The target is immunity protein 8 of a polymorphic toxin system from Nocardiopsaceae.

Target sequence: MSTFVIEKFTPEIHTLIIAPAGVCPDMRERWSYELFCDDRLIFAGSDLGSPSGVTEDEVAAHALLWLTLQPGDTDEEYFADYTPDQRAWCAENAETLSMCLYDENGSDVMDLSPYRVED

Starting nanobody, numbered sequentially along the chain: QVQLVESGGGLVQPRGSLRLSCAASGFTFRIEEVSWYRQAPGKEREMVSTIFWFFSSSNYSDSVKGRFTISRDNAKNTVYLHMNSLKPEDTAVYYCNAEAKRGSPWGQGTQVTVSS

Folding the sequences together gives this model.
């Protein structure tokens, strides 16, 4: 389990919690995630996938990207299952997260290790 | 809606090579994972290999490690499975499956037959 306190999305403080959630029969690792804005839970899930051997820092960056509106997504399709609070969060943060998570070439991902807090 | 089309299957001799393609079309959002599965007659479908868009590594089943390589061409929305050192036990219908934000579509399959 790893906890990240992300202050880059001012004015609110975001807390992201990542934990292992098992291995699927298809040899993909699964992760749980919880994303808080201040003390309010915005997203939670347990179906985030990765290959074996990735770090929790890499999974955290992937989780943030997974939760936000991506270039080319349609608003109606993307928000179909989202609550009004989740939709509001995405509207406020999607562009900032996209700019923070990878460069214009799509190759770099924001290093979340500086935001990791000790358990 | 997302559609996947496999191609590149065929009949090949043992120790031969094939390249399978999985071409994706019709999606409005990013595909996050593509996996190749195979199913031989009378057997359950098994995972062969998975490629991830976010991560730099790929997964392989033990039965194909060192012989198969998965790769992608983002400009063509296509994933490839390069199969080398083919064996009769690789004979199966090969399917691709994508994980996207909204949906997990499957292709129709392509037959690979390895025989002397």
């Amino acid at each position: 389990m790893s906890t990240f306190v992300i202050e880059k999305f001012t004015p609110e403080i975001h807390t992201l919690i990542i934990a292992p959630a098992g291995v699927c029969p298809d040899m993909r690792e699964r992760w749980s995630y919880e994303l808080f804005c201040d003390d309010r839970l915005i997203f939670a899930g347990s179906d985030l996938g990765s290959p074996s051997g990735v770090t929790e820092d890499e999974v955290a960056a992937h989780a943030l990207l997974w939760l936000t509106l991506q270039p080319g997504d349609t608003d109606e399709e993307y928000f179909a299952d989202y609550t009004p609070d989740q939709r509001a969060w995405c509207a406020e943060n999607a562009e900032t997260l996209s700019m923070c998570l990878y460069d214009e070439n799509g190759s770099d991902v924001m290093d979340l290790s500086p935001y990791r807090v000790e358990d | 809606q997302v559609q996947l089309v496999e191609s590149g299957g065929g009949l090949v001799q043992p120790r031969g090579s094939l390249r399978l393609s999985c071409a994706a079309s019709g999606f409005t959002f990013r595909i996050e994972e593509v996996s190749w599965y195979r199913q031989a007659p009378g057997k359950e479908r098994e995972m062969v290999s998975t490629i991830f868009w976010f991560f730099s590594s790929s997964n392989y089943s033990d039965s194909v490690k060192g012989r198969f390589t998965i790769s992608r061409d983002n400009a063509k929305n296509t994933v490839y499975l390069h199969m080398n050192s083919l064996k009769p036990e690789d004979t199966a219908v090969y399917y691709c499956n994508a994980e996207a934000k909204r949906g997990s579509p499957w292709g129709q399959g392509t037959q690979v037959t390895v025989s002397s």

All structures and outcomes here come from computation, not from experiment.

## Step 1: Positions 55 and 59

Problem: With the starting nanobody as parent, what follows from Phe55 to Leu and Asn59 to Ser in CDR2?

Solution: The variant underperforms in silico and is dropped. The parent's Phe55 nestles among target Ser50, Pro51, Val54, Glu58 and His62, while Asn59 hydrogen-bonds to the target's Met27 backbone. Smaller side chains may fall short of these partners, but the variant cannot be placed reliably.

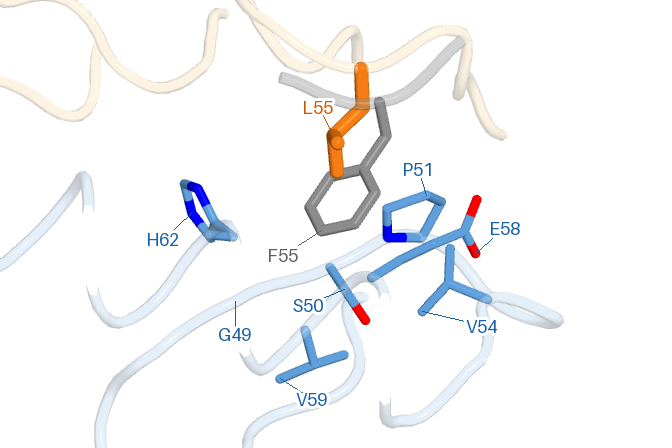
Phe55 to Leu, overlaid on the parent's pose, with the old side chain gray, the new orange, and target residues including Pro51 and His62 blue. These views use one predicted model apiece and draw its polar contacts as dashes; the text follows the consensus of the predictions, so the two can differ.

## Step 2: Positions 57 and 101

Problem: What about Ser57 to Asp in CDR2, with Lys101 to Pro in CDR3?

Solution: Predicted binding weakens, so the parent stays. Its Ser57 only grazes target Pro51, but Lys101 lies against target Trp66 and Tyr78, hydrogen-bonding to Tyr82 and the Trp66 backbone. Proline cannot donate those bonds, a plausible cost, though the new pose is uncertain.

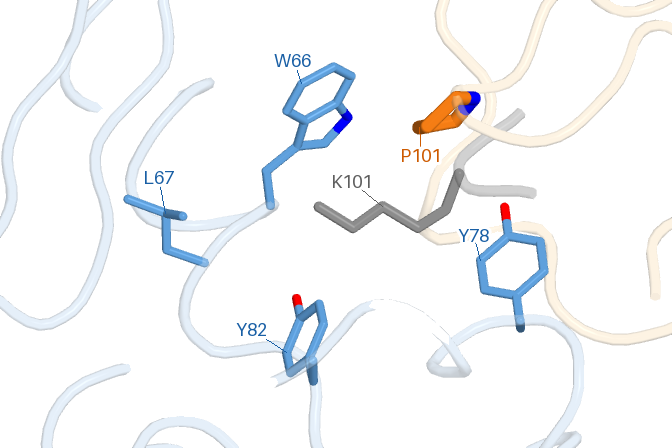
Lys101 to Pro, near target Trp66, Tyr78 and Tyr82.

## Step 3: Positions 57 and 101 again

Problem: How do Ser57 to Gly and Lys101 to Arg fare?

Solution: They underperform in silico and are discarded. Arginine keeps a positive charge for the target's aromatic patch but changes its shape, and glycine may loosen CDR2. Without a trustworthy pose, either could be responsible.

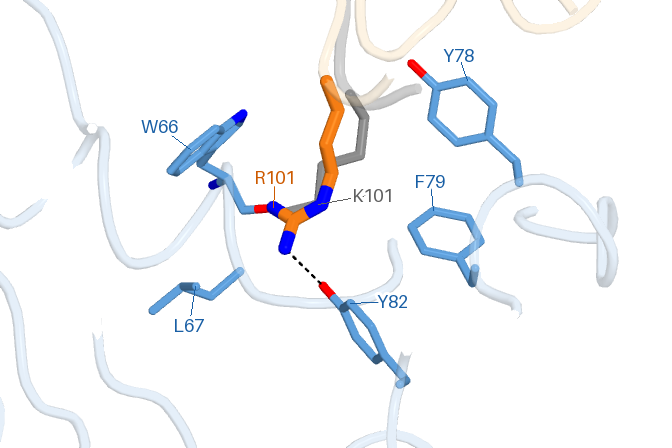
Lys101 to Arg, near target Trp66, Tyr78 and Tyr82.

## Step 4: Positions 29 and 57

Problem: What happens with Phe29 to Leu in CDR1, plus Ser57 to Asp?

Solution: The variant is predicted to bind more weakly and is set aside. The original residues merely brush target Asp73 and Pro51, respectively, and no dependable pose emerges, so contacts do not explain the loss.

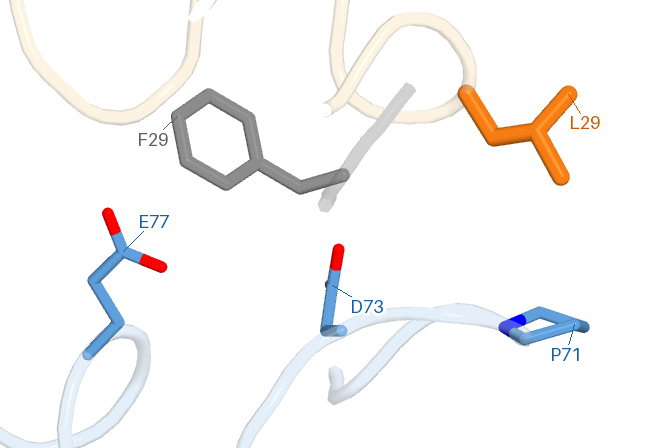
Phe29 to Leu, overlaid on the parent's pose near target Pro71, Asp73 and Glu77.

## Step 5: Positions 30 and 57

Problem: Arg30 to Met and Ser57 to Ile both add hydrophobicity. What is the effect?

Solution: They are predicted to weaken binding, and neither is kept. The parent's Arg30, in CDR1, hydrogen-bonds to target Gln70. Methionine probably cannot substitute there, although the variant's placement is unresolved.

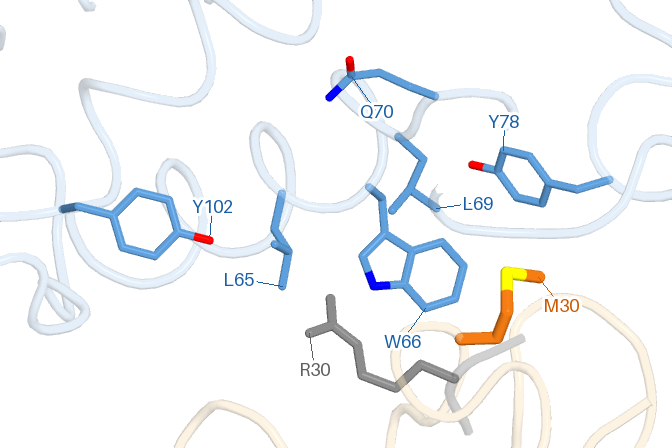
Arg30 to Met, near target Trp66, Leu69 and Gln70.

## Step 6: Positions 28 and 54

Problem: Where do Thr28 to Val in CDR1 and Phe54 to Tyr in CDR2 lead?

Solution: The pair underperforms in silico, leaving the parent in place. Thr28 is peripheral, whereas Phe54 rests on Ala61, His62 and Leu65 of a target helix. A hydroxyl may suit this largely nonpolar surface poorly, but no reliable pose confirms that.

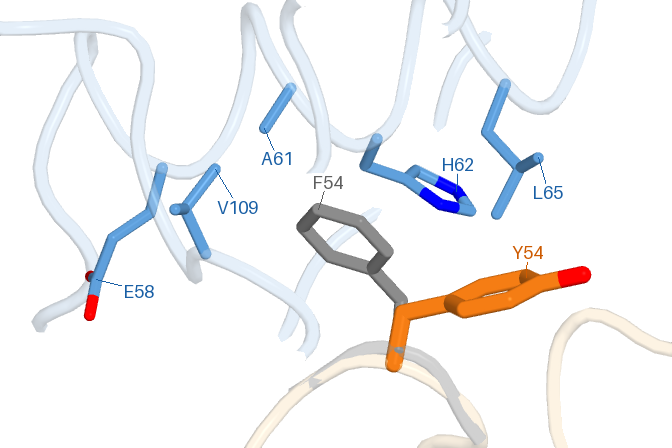
Phe54 to Tyr, near target Ala61, His62 and Leu65.

## Step 7: Positions 31 and 55

Problem: What do you expect from Ile31 to Gly in CDR1, with Phe55 to Tyr?

Solution: This variant outperforms in silico and becomes the parent. Ile31 had no steady contact, but the Gly31 backbone hydrogen-bonds to target His62. Tyr55 keeps the ring's contacts and also bonds to His62. Together, these bonds seem to outweigh lost packing against target Gln70 and Trp66.

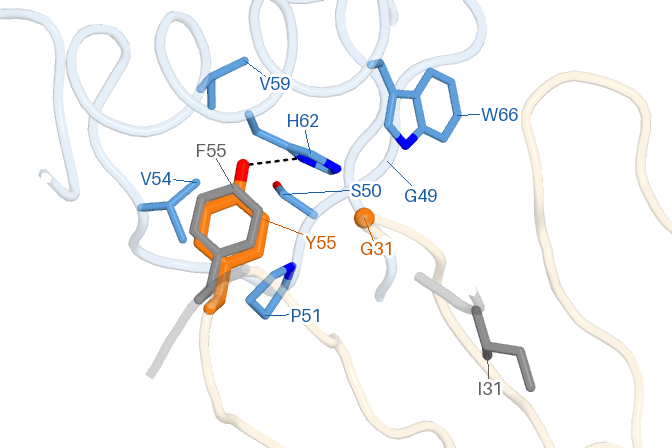
Phe55 to Tyr and Ile31 to Gly, near target Pro51, His62 and Trp66.

## Step 8: Positions 55 and 57

Problem: How does this parent respond to Tyr55 to His and Ser57 to Gly?

Solution: Binding is predicted to be far weaker, and both are rejected. Histidine is smaller than tyrosine and may neither fill the site nor reach target His62, while glycine adds flexibility. With no credible pose, this remains inference.

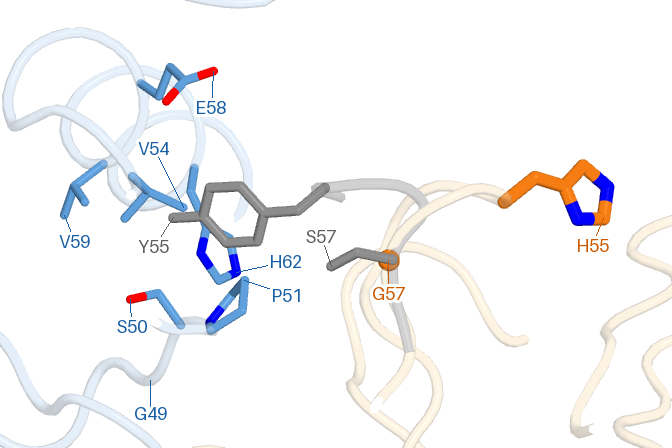
Tyr55 to His and Ser57 to Gly, overlaid on the parent's pose near target Pro51, Val54 and His62.

## Step 9: Positions 55 and 101

Problem: Do two conservative mutations, Tyr55 to Phe and Lys101 to Arg, matter?

Solution: They underperform in silico, so the parent stands. Arg101 gains hydrogen bonds to target Tyr82 and the Trp66 backbone, while Phe55 keeps its packing but loses the bond to target His62. That loss may outweigh the gains.

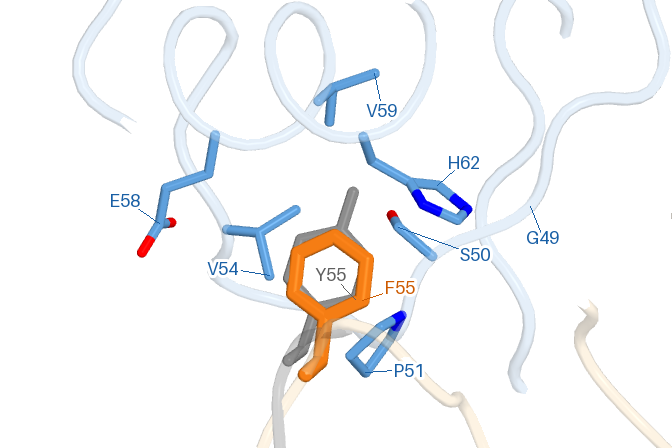
Tyr55 to Phe, near target Pro51, Glu58 and His62.

## Step 10: Positions 57 and 102

Problem: What comes of Ser57 to Asp, with Arg102 to Ser in CDR3?

Solution: Predicted binding is about unchanged, and the parent is retained. Ser102 still touches target Asp81 but gives up arginine's salt bridge to it and contacts with Glu77 and Tyr78. Binder Asp57 settles against target Pro51, perhaps compensating.

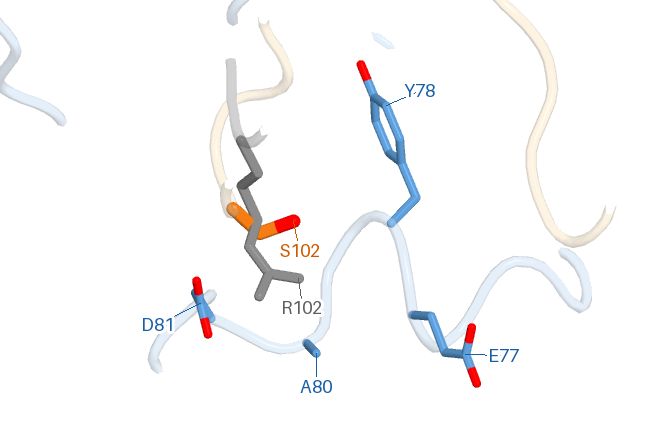
Arg102 to Ser, near target Glu77, Tyr78 and Asp81.

## Step 11: Positions 28 and 35

Problem: And Thr28 to Asp with Ser35 to Asn, both in CDR1?

Solution: The variant roughly matches the parent in silico and is not adopted. Position 28 loses a faint contact with target Thr74, and position 35 still skims target Arg28, so little changes at the interface.

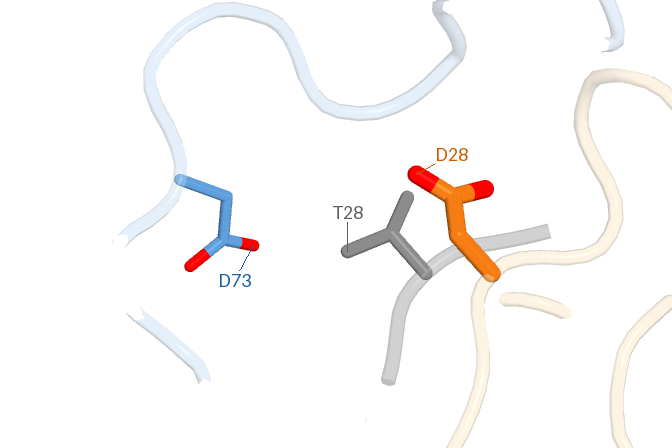
Thr28 to Asp, with target Asp73.

## Step 12: Positions 32 and 55

Problem: What if Glu32 to Ser, in CDR1, accompanies Tyr55 to Phe?

Solution: The pair is predicted to weaken binding and is dropped. Ser32 loses a light touch on target Trp66, the pose shifts, and neither Gly31 nor Phe55 hydrogen-bonds to target His62. New packing elsewhere apparently cannot compensate.

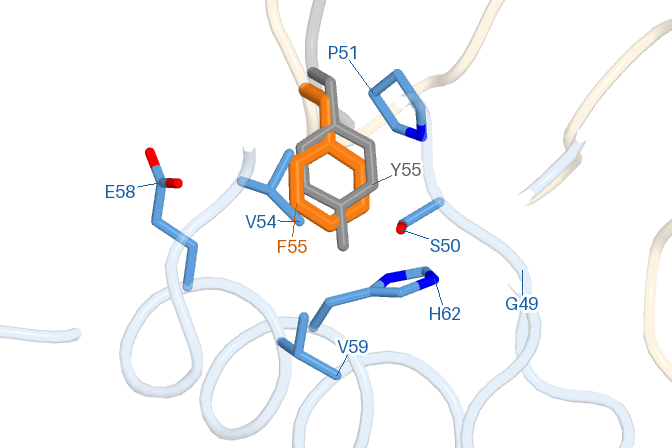
Tyr55 to Phe, near target Val54, Val59 and His62.

## Step 13: Positions 58 and 99

Problem: How do Ser58 to Thr in CDR2 and Glu99 to Asn in CDR3 compare with the parent?

Solution: The variant is predicted to bind more tightly, and both mutations carry forward. Position 99 trades a salt bridge with target Arg28 for a hydrogen bond to the target's Asp47 backbone. A neutral amide may sit better beside that acid. Position 58 makes no steady contact either way, though an indirect contribution is possible.

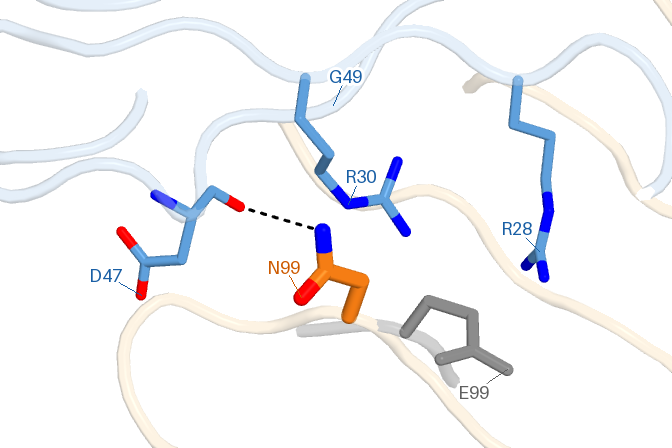
Glu99 to Asn, near target Arg28, Arg30 and Asp47.

## Step 14: Positions 54 and 102

Problem: What do Phe54 to Leu and Arg102 to Val do?

Solution: They underperform in silico and are left behind. Leu54 no longer reaches target Ala61, Val102 cannot form the salt bridge to target Asp81, and binder Glu33 loses its bridge to target Arg30. Any of these losses could contribute.

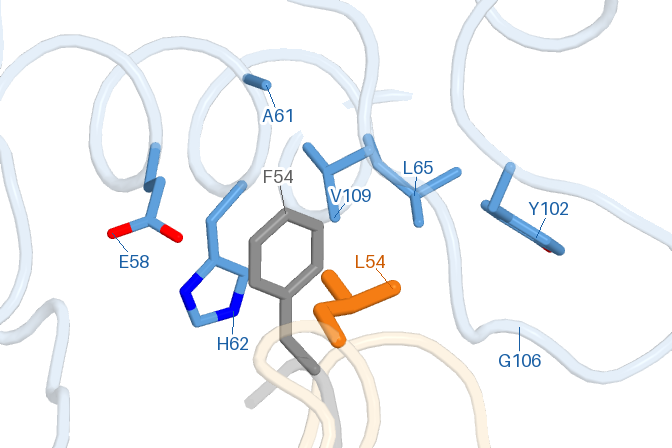
Phe54 to Leu, near target Ala61, His62 and Leu65.

## Step 15: Positions 55 and 101 again

Problem: With Asn99 present, how do Tyr55 to Phe and Lys101 to Arg fare?

Solution: Again the prediction is weaker binding, and the parent remains. Arg101 hydrogen-bonds to target Tyr78 and Tyr82 instead of Tyr33, but the bonds to target His62 and the salt bridge to Asp81 disappear. The tyrosine hydroxyl looks valuable, though it is never tested alone.

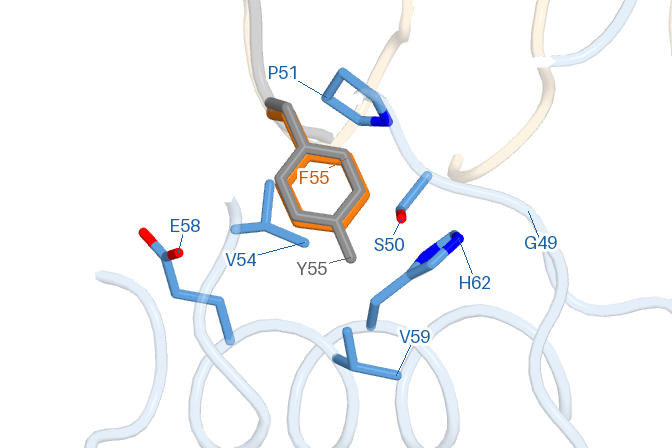
Tyr55 to Phe, near target Ser50, Pro51 and His62.

## Step 16: Positions 26 and 35

Problem: What results from enlarging two CDR1 residues, Gly26 to Ile and Ser35 to Gln?

Solution: The variant underperforms in silico and is discarded. Ile26 loses glycine's glancing contacts with target Gly72 and Asp75, and Gln35 only brushes target Asp26 and Arg28. Binder Glu33 loses its salt bridge to target Arg30, suggesting an indirect disturbance.

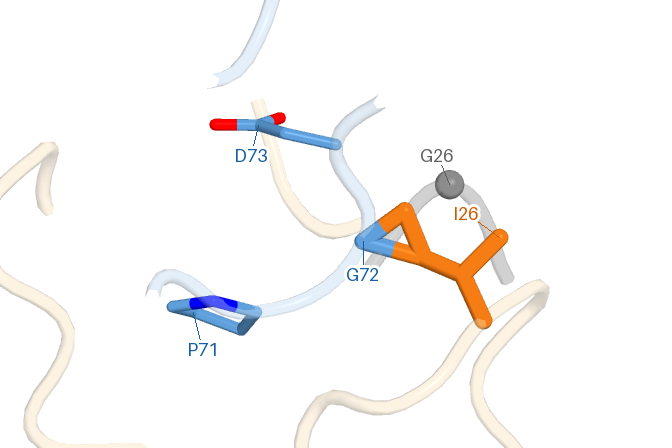
Gly26 to Ile, with the parent overlaid on the new pose near target Pro71, Gly72 and Asp73.

## Step 17: Positions 57 and 100

Problem: What about Ser57 to Ala, with Ala100 to Met in CDR3?

Solution: Together they are predicted to strengthen binding, giving a new parent. Ala57 sits against target Pro51, which serine only grazed. Met100 keeps alanine's contact with target Tyr78, and the binder's Val2 backbone gains a hydrogen bond to target Glu77. Closer nonpolar packing at either site may help.

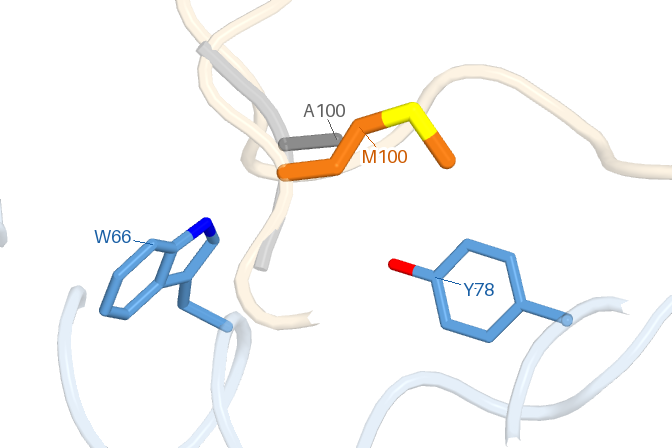
Ala100 to Met, near target Trp66 and Tyr78.

## Step 18: Positions 53 and 102

Problem: What follows from Trp53 to Val in CDR2, with Arg102 to Leu?

Solution: The variant is predicted to bind more weakly and is not kept. Leu102 touches target Tyr78 and Asp81 but lacks arginine's hydrogen bond and salt bridge. Since step 10 tolerated losing that arginine, Trp53 may also matter, perhaps by shaping CDR2, despite having no steady target contact.

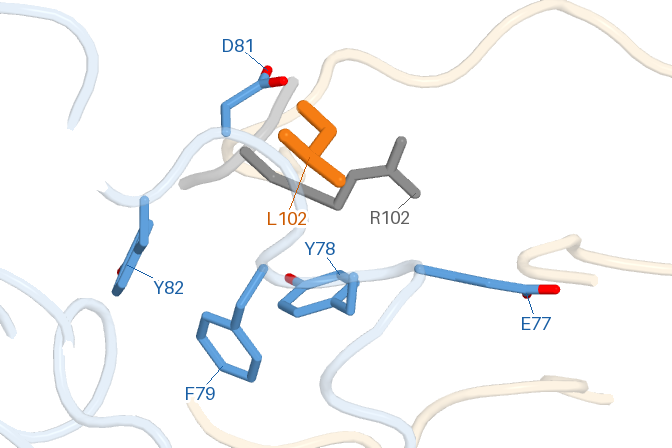
Arg102 to Leu, near target Tyr78, Asp81 and Tyr82.

## What the target wants

The best design comes from step 17 and carries Ile31 to Gly, Phe55 to Tyr, Ser57 to Ala, Ser58 to Thr, Glu99 to Asn and Ala100 to Met. It far outperforms the start in silico, with a moderately confident predicted interface.

Final sequence: QVQLVESGGGLVQPRGSLRLSCAASGFTFRGEEVSWYRQAPGKEREMVSTIFWFYSATNYSDSVKGRFTISRDNAKNTVYLHMNSLKPEDTAVYYCNANMKRGSPWGQGTQVTVSS

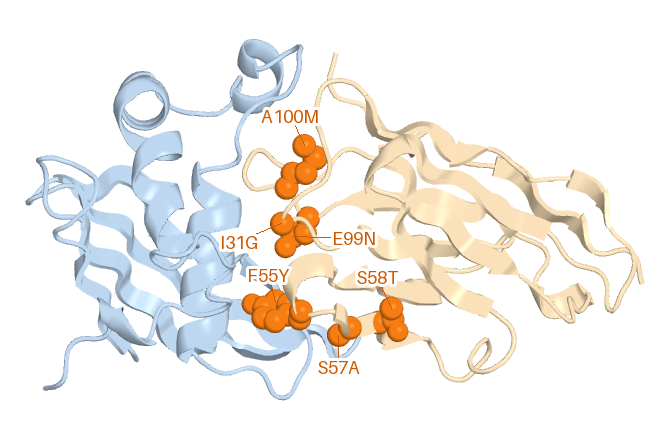
The final complex, with the target pale blue, the binder pale orange, and side chains that differ from the start as orange spheres.

The predictions favor aromatic rings in CDR2: Phe54 against the target helix, and Tyr55 between target Pro51 and His62. Both Tyr55 and the backbone of binder Gly31 hydrogen-bond to that histidine. Binder Phe52 and the small Ala57 cover target Pro51, while acidic Glu33 pairs with target Arg28 and Arg30.

In CDR3, they favor a neutral Asn99 for the target's Asp47 backbone, a nonpolar Met100 for target Tyr78, and the long Lys101 among target Tyr33, Trp66, Leu67 and Tyr82. Binder Arg102 pairs with target Asp81, although serine is tolerated alongside binder Asp57.

The predictions disfavor variants that replace binder Phe54, Tyr55 or Lys101, even conservatively, put Val or Leu at 102, or enlarge 26 and 35 together. Because every step changes two residues, these preferences for individual positions remain inferences.